# Designing a minibinder against a GntR family regulator

The chemical problem at this site is that charged and nonpolar side chains sit side by side. Within a short stretch of helix and loop, the target presents arginine, lysine and glutamate alongside valine, isoleucine and small hydroxyl groups. A binder has to cover that surface while making up for the water it displaces from the polar groups.

The target is a GntR family transcriptional regulator from Lactobacillales, possibly just one domain of it, and the binder is a 91-residue miniprotein. All structures and binding effects here come from computation rather than measurement.

Target sequence: MNILLSHKSNKPIYEQIKSQIKNSILSGQLIEGEPLPSIRKLAKDLEVSVITTKRAYEDLEAEGYVTSLVGKGTFVAKQEVGKLKESKIRQIEHHLEIVIEDAQVVGLSLENLQQLLKSKFKEE

Starting binder: SYALDLFYFRSRYVISEDGEFNLELAEELAQAYAEAGGSLDDLYEVRDGYRAAKNQAKADGDEALTEEAEDKLLVANTVIEFVEMDQAANQ

Predicted structure:
Amino acid sequence: MNILLSHKSNKPIYEQIKSQIKNSILSGQLIEGEPLPSIRKLAKDLEVSVITTKRAYEDLEAEGYVTSLVGKGTFVAKQEVGKLKESKIRQIEHHLEIVIEDAQVVGLSLENLQQLLKSKFKEE
Amino acid sequence: SYALDLFYFRSRYVISEDGEFNLELAEELAQAYAEAGGSLDDLYEVRDGYRAAKNQAKADGDEALTEEAEDKLLVANTVIEFVEMDQAANQ
Repeated sequence: MNILLSHKSNKPIYEQIKSQIKNSILSGQLIEGEPLPSIRKLAKDLEVSVITTKRAYEDLEAEGYVTSLVGKGTFVAKQEVGKLKESKIRQIEHHLEIVIEDAQVVGLSLENLQQLLKSKFKEE
Repeated sequence: SYALDLFYFRSRYVISEDGEFNLELAEELAQAYAEAGGSLDDLYEVRDGYRAAKNQAKADGDEALTEEAEDKLLVANTVIEFVEMDQAANQ
């Protein structure tokens, strides 16, 4: 599991950790029952506080993405894949509305946006 | 300074011999550090020193020294966050 933190981002560190783990679960990179690193190990690897990683895992558990078992650690929870994917698709739609609004300001056509999107997929 | 000596001495006990991280001891240390008049700037310097030591030990391939520096850095980062939280609450 690769997590990249930005101290220049406007998002708190715990939210960056949470969102990247959530995306790994939704993409299938982390599957049901797979163990996550311990709170301590993750904090060491990311050079953050134990408070920060604890907060990220607690939020993920509250949102239904992981389950903590006392003395055993934290694991990817059983997912209702359709609901979670629908929620992520709605987020994507929201971002696309913003992109389209900006495109209209500078006169980009649908074809121009399609080429930009294709280019961004090739970069990553 | 007395506050930094307090930090150096008590931080050694935050991670137990069996490897467990004691959050209560880290919080108590942060409180004691602040009550002794310790500054966040001094703790930031300690943290930066531990990070540099970790990076050097890793470059040298010294796994034992790397792990030692990683543990010290983890304790420092956690105590710093407790001190920061306390300062935010007191404004």

The binder's helix 4 makes most of the contacts, with help from helices 2 and 3 and a loop. Each mutant carries one change and is compared with the parent, meaning the best design up to that point.

## Helix 4 opposite the target's Arg40 and Lys44

The first change is Leu74Glu. In the parent, the binder's Leu74 rests against the target's Arg40, Ala43, Lys44 and Val50. The predicted affinity shows a steep decline from the parent's. The model cannot place this mutant on the target with confidence, so there are no new contacts to read. Glutamate might look attractive beside arginine and lysine, but the leucine probably fits among their carbon stems and the nonpolar Ala43 and Val50, where a carboxylate would be costly to bury.

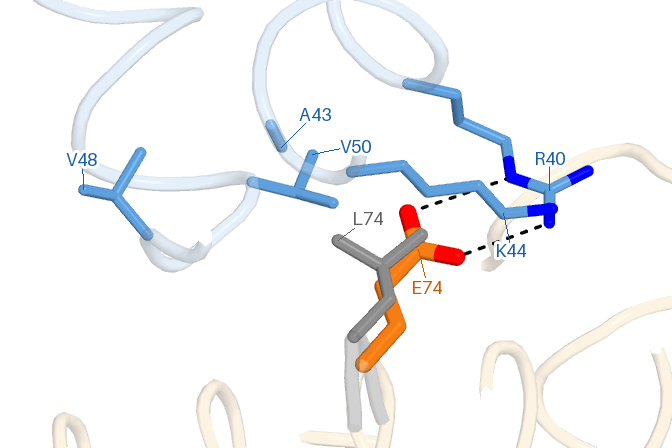
Leu74Glu beside the target's Arg40, Ala43, Lys44, Val48 and Val50, with the old side chain gray, the new one orange and target residues blue. Each close-up shows one of several predicted models, with close polar atoms joined by dashes; some don't hold up in repeat predictions, and the text doesn't count them.

The binder's Asp71 forms salt bridges with the target's Arg40 and Lys44. If you make Asp71Lys, predicted binding goes down sharply. Again, no reliable bound arrangement emerges. The likely reason is that reversing the charge both removes the salt bridges and points a cation at a patch that is already positive.

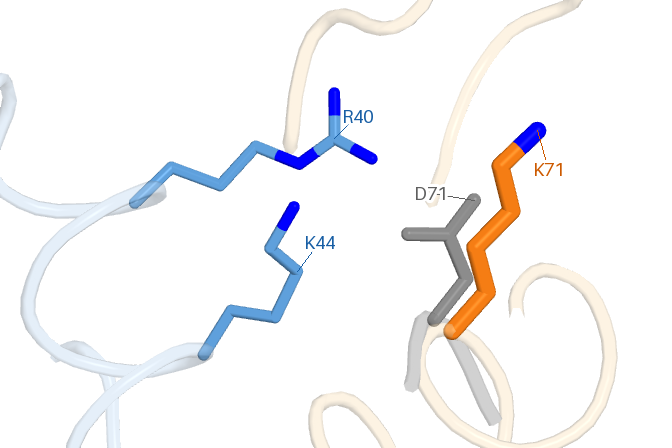
Asp71Lys with the target's Arg40 and Lys44.

## Along the binding face of helix 4

Glu81Ser shortens a binder side chain that hydrogen-bonds to the target's Ser49 and Thr52 and lies against Ser49 and Ile51. Per the model, this probably lowers affinity. Ser81 only grazes Ser49 and Ile51, and the hydrogen bonds are gone. Serine can form such bonds in principle, but it seems too short to reach these partners.

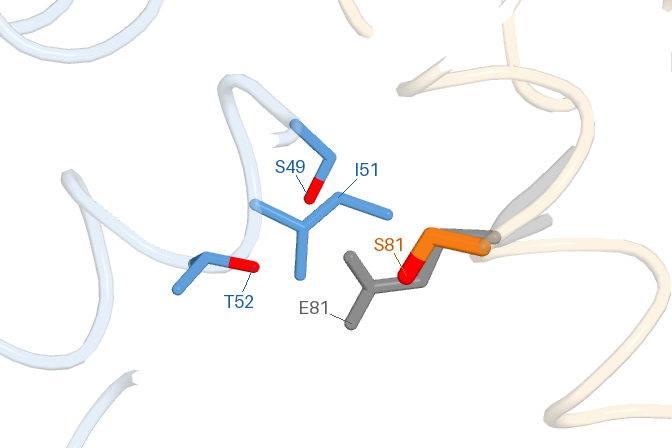
Glu81Ser with the target's Ser49, Ile51 and Thr52.

Leu73Met changes a binder residue that leans on the target's Glu47. The computed verdict on this mutant is that it makes little difference. Met73 keeps the same contact, which suggests that another flexible, nonpolar side chain can cover the glutamate's carbon stem about as well. The parent keeps its leucine.

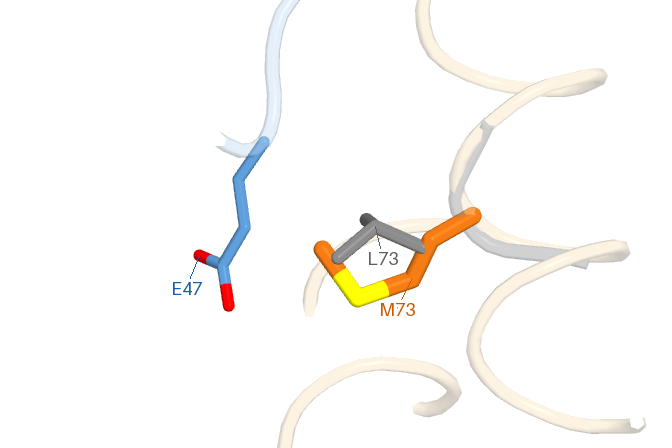
Leu73Met with the target's Glu47.

Phe82Tyr adds a hydroxyl to the binder ring that sits against the target's Ile51. The binder's predicted grip is loosened. Tyr82 still meets Ile51, so the contacts do not explain the loss. The hydroxyl may be giving up water without finding a partner, but that is a guess.

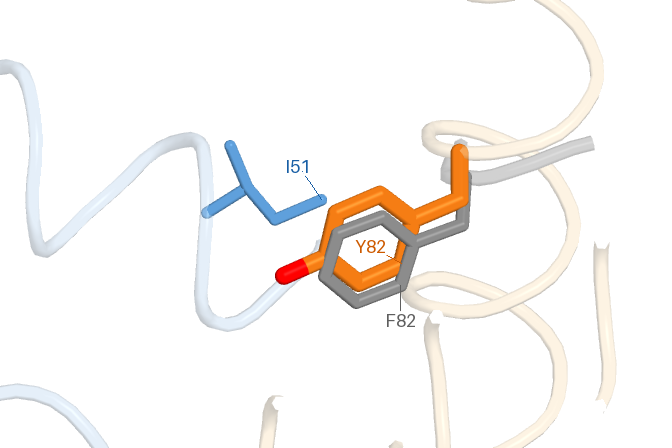
Phe82Tyr with the target's Ile51.

Leu74Trp puts a large aromatic side chain in place of the binder leucine that contacts the target's Arg40, Ala43, Lys44 and Val50. Modelled affinity falls far below the parent's. The mutant has no dependable docking position. Taken with the glutamate result, this suggests that the space is limited as well as nonpolar, and that an indole ring is too bulky for it.

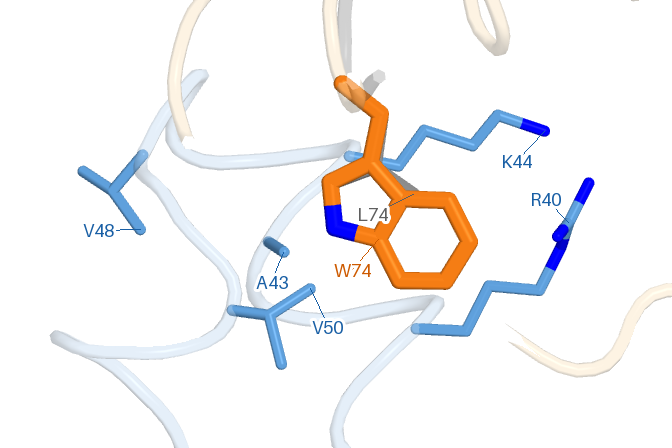
Leu74Trp with the target's Arg40, Ala43, Lys44, Val48 and Val50.

## Around the target's Glu47 and Val50

On helix 3, the binder's Lys54 makes a salt bridge with the target's Glu47. Make Lys54His, and binding is expected to go down. His54 hardly reaches Glu47. Elsewhere, the binder's Leu73 loses contact with Glu47, and its Asn77 with the target's Ser49. Histidine is shorter than lysine and mostly uncharged at neutral pH, so it probably cannot replace the ion pair, which may also help seat the neighboring residues.

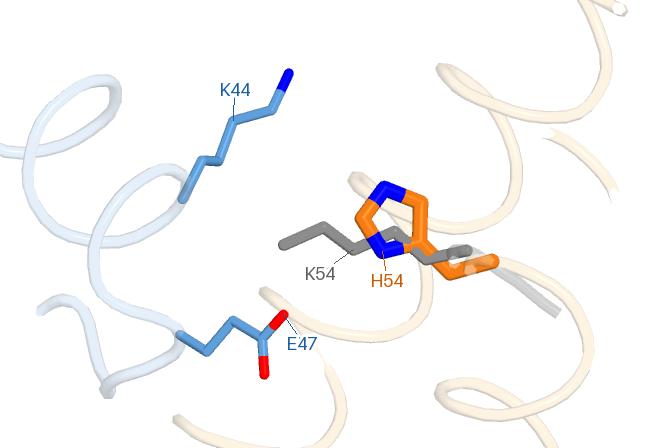
Lys54His with the target's Lys44 and Glu47.

Leu73His brings a polar ring to the binder position where leucine covers the target's Glu47. The model indicates that this probably lowers affinity. His73 still touches Glu47, but the binder's Leu74 comes away from the target's Arg40, and its Asn77 from Val48 and Ser49. Since methionine is tolerated here, the rigid, polar ring may be a poorer fit that nudges the helix out of place.

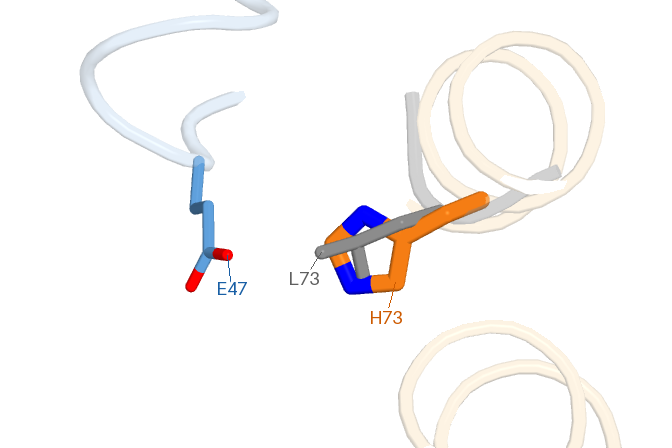
Leu73His with the target's Glu47.

Leu74Met swaps the binder's branched side chain, nestled against the target's Arg40, Ala43, Lys44 and Val50, for an unbranched one of similar volume. The prediction comes out detrimental, though less so than for glutamate or tryptophan. Met74 keeps Arg40, Ala43 and Val50 but loses Lys44. Together, these mutants suggest that suitable size and nonpolar character preserve the binding mode, while leucine's branched shape fills the space best.

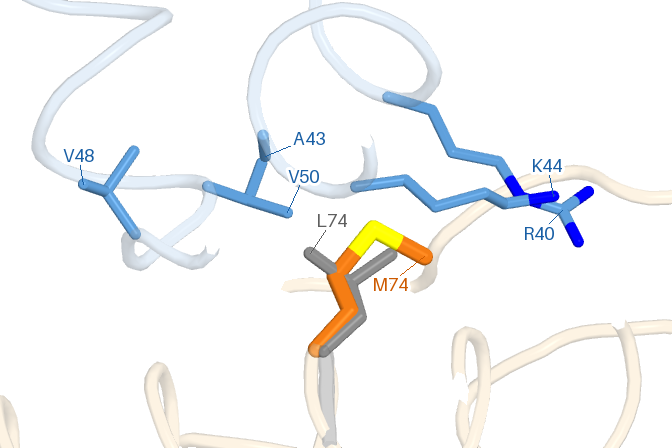
Leu74Met with the target's Arg40, Ala43, Lys44, Val48 and Val50.

## The target's Glu47 to Ser49 loop and nearby Lys44

Asn77Ile replaces a binder residue that hydrogen-bonds to the backbone of the target's Glu47 and lies against Val48 and Ser49. In the model, the binder's grip is tightened. Ile77 gives up the hydrogen bond and sits against Glu47, Val48 and Ser49. The binder's Glu70 also gains a salt bridge with the target's Lys44, while its Leu74 loses touch with Arg40.

Nonpolar coverage of this loop is apparently worth more than the hydrogen bond, whose partners could otherwise bond to water anyway. Isoleucine is also generally more comfortable in a helix than asparagine. This mutant becomes the parent.

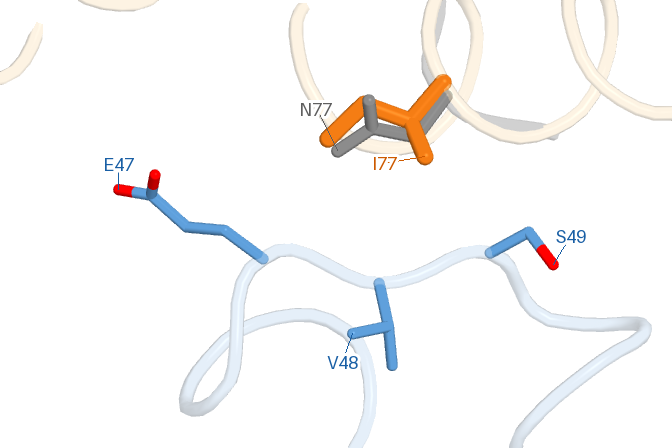
Asn77Ile with the target's Glu47, Val48 and Ser49.

Glu70Asp shortens the binder side chain that now both rests on the target's Lys44 and forms a salt bridge with it. Predicted affinity shows no real departure from the parent's. Asp70 keeps the contact but loses the salt bridge, while the binder's Glu67 picks up salt bridges to Arg40 and Lys44. One acid may be compensating for another. The change is not carried forward.

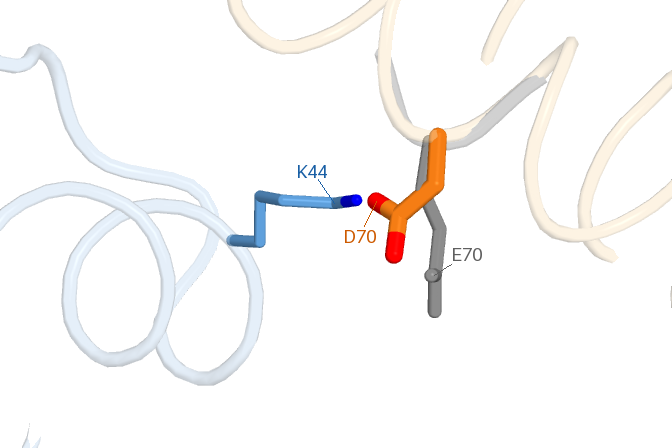
Glu70Asp with the target's Lys44.

In the parent, which retains Glu70, the binder's Glu67 only brushes the target's Lys44. If you make Glu67Asp, computed binding stays about where it is. Asp67 has the same glancing contact. With the charge conserved and so little interaction at stake, the length of this side chain probably matters little, and Glu67 stays.

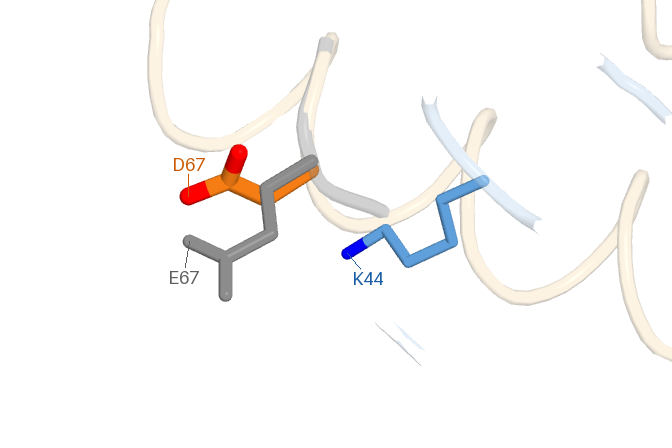
Glu67Asp with the target's Lys44.

Ile77Asp puts a carboxylate where the binder's isoleucine covers the target's Glu47, Val48 and Ser49. According to the model, affinity probably drops a long way. No trustworthy complex is predicted. Aspartate would remove the nonpolar coverage and bring a negative charge close to Glu47. Unlike the original asparagine, it also has no side-chain NH to offer a backbone carbonyl.

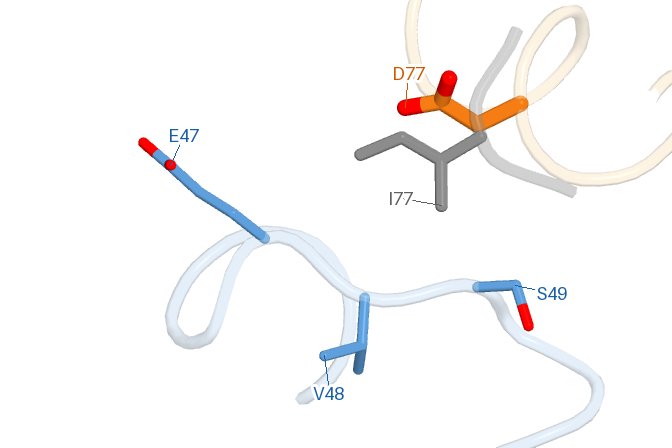
Ile77Asp with the target's Glu47, Val48 and Ser49.

Ile77Gln places a neutral amide at the same binder position, in place of the isoleucine lying along the target's Glu47, Val48 and Ser49. The computed verdict is strongly detrimental. Gln77 restores a hydrogen bond to the Glu47 backbone but loses the close fit against the loop. The binder's Leu23 also gains a contact with the target's Lys54, which may reflect a shift in seating. Asparagine made the same kind of bond while still lying against Val48 and Ser49, so coverage of the loop looks like the deciding feature.

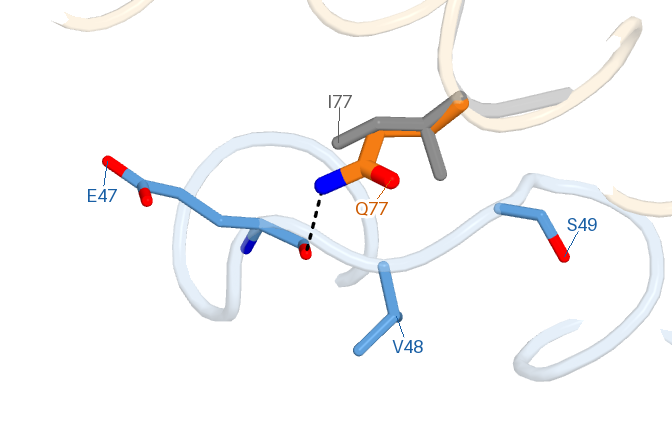
Ile77Gln with the target's Glu47, Val48 and Ser49.

## Around the target's Arg40

Ile15Glu changes a binder loop residue that rests against the target's Arg40. The predicted hold on the target is tightened. Glu15 forms a salt bridge with Arg40, although the binder's Glu70 loses its bridge to Lys44. This loop position can presumably reach the arginine's charged tip while staying partly in water, which would explain why glutamate suits it and not position 74. This mutant, which also carries Asn77Ile, becomes the parent.

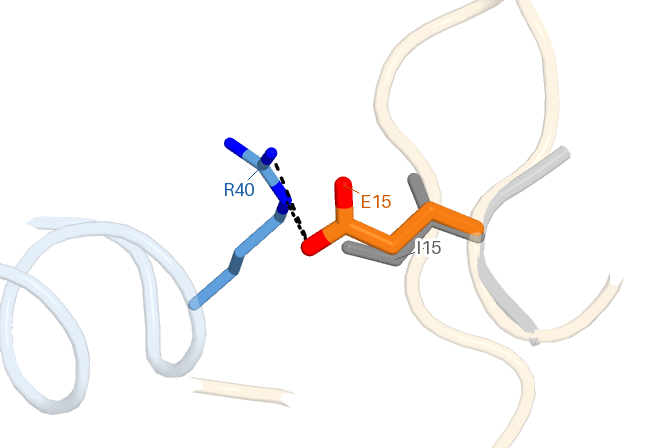
Ile15Glu with the target's Arg40.

Asp71Leu removes the charge from the binder residue that forms salt bridges with the target's Arg40 and Lys44. Modelled affinity declines from the parent's. Leu71 makes only slight contact with Arg40, and its position no longer supplies a salt bridge. The penalty is milder than for lysine, although the parents differ. That fits a position that needs an acid, where a neutral residue forfeits attraction and a positive one adds repulsion.

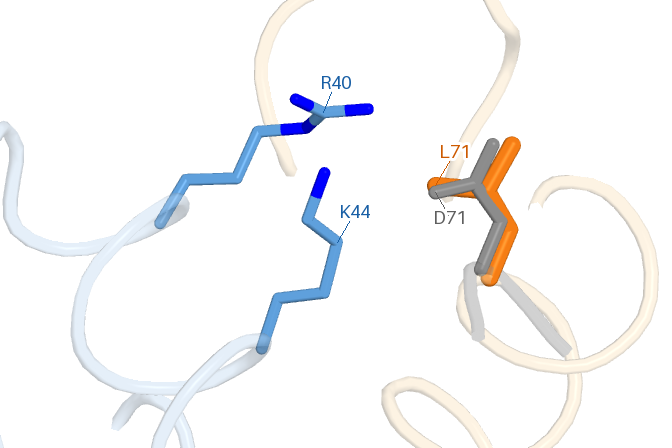
Asp71Leu with the target's Arg40 and Lys44.

## The resulting design and the target's preferences

The best design combines Asn77Ile and Ile15Glu. It is predicted to bind far better than the starting binder, and its interface is modelled with confidence.

Final binder: SYALDLFYFRSRYVESEDGEFNLELAEELAQAYAEAGGSLDDLYEVRDGYRAAKNQAKADGDEALTEEAEDKLLVAITVIEFVEMDQAANQ

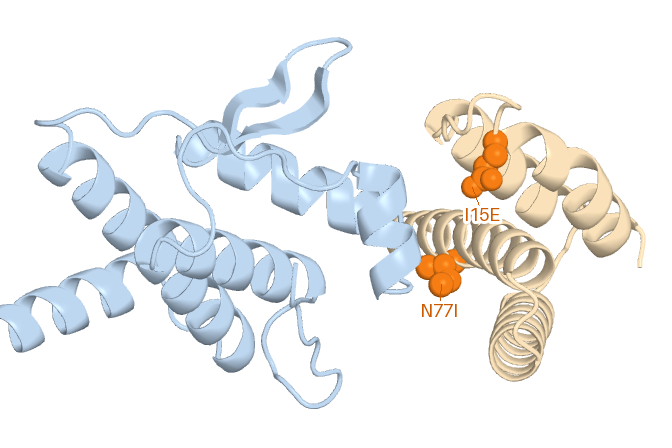
The whole final complex, with the target pale blue, the binder pale orange and the side chains that differ from the start as orange spheres.

The predictions favor a closely fitting nonpolar center on the binder's helix 4. That means leucine at 74, against the target's Ala43, Lys44 and Val50, and isoleucine at 77, across Glu47 to Ser49. Phenylalanine is preferred to tyrosine at 82, against Ile51, while 73 accepts leucine or methionine.

Around that center, they favor complementary polar groups with enough reach: Glu15 for the target's Arg40, Asp71 for Arg40 and Lys44, binder Lys54 for Glu47, and Glu81 for Ser49 and Thr52. Either acid serves at 67 or 70. The binder's Gly19, Phe21, Leu23, Arg51 and Thr78 also make contacts, but their importance is untested.

The predictions argue most strongly against an acid at 74 or 77, a bulky ring at 74, glutamine at 77 and a positive charge at 71. They also disfavor methionine at 74, histidine at 54 or 73, leucine at 71 and serine at 81. Overall, they favor charges placed to meet the tips of the target's charged side chains, with well-fitted nonpolar residues covering the surface between them.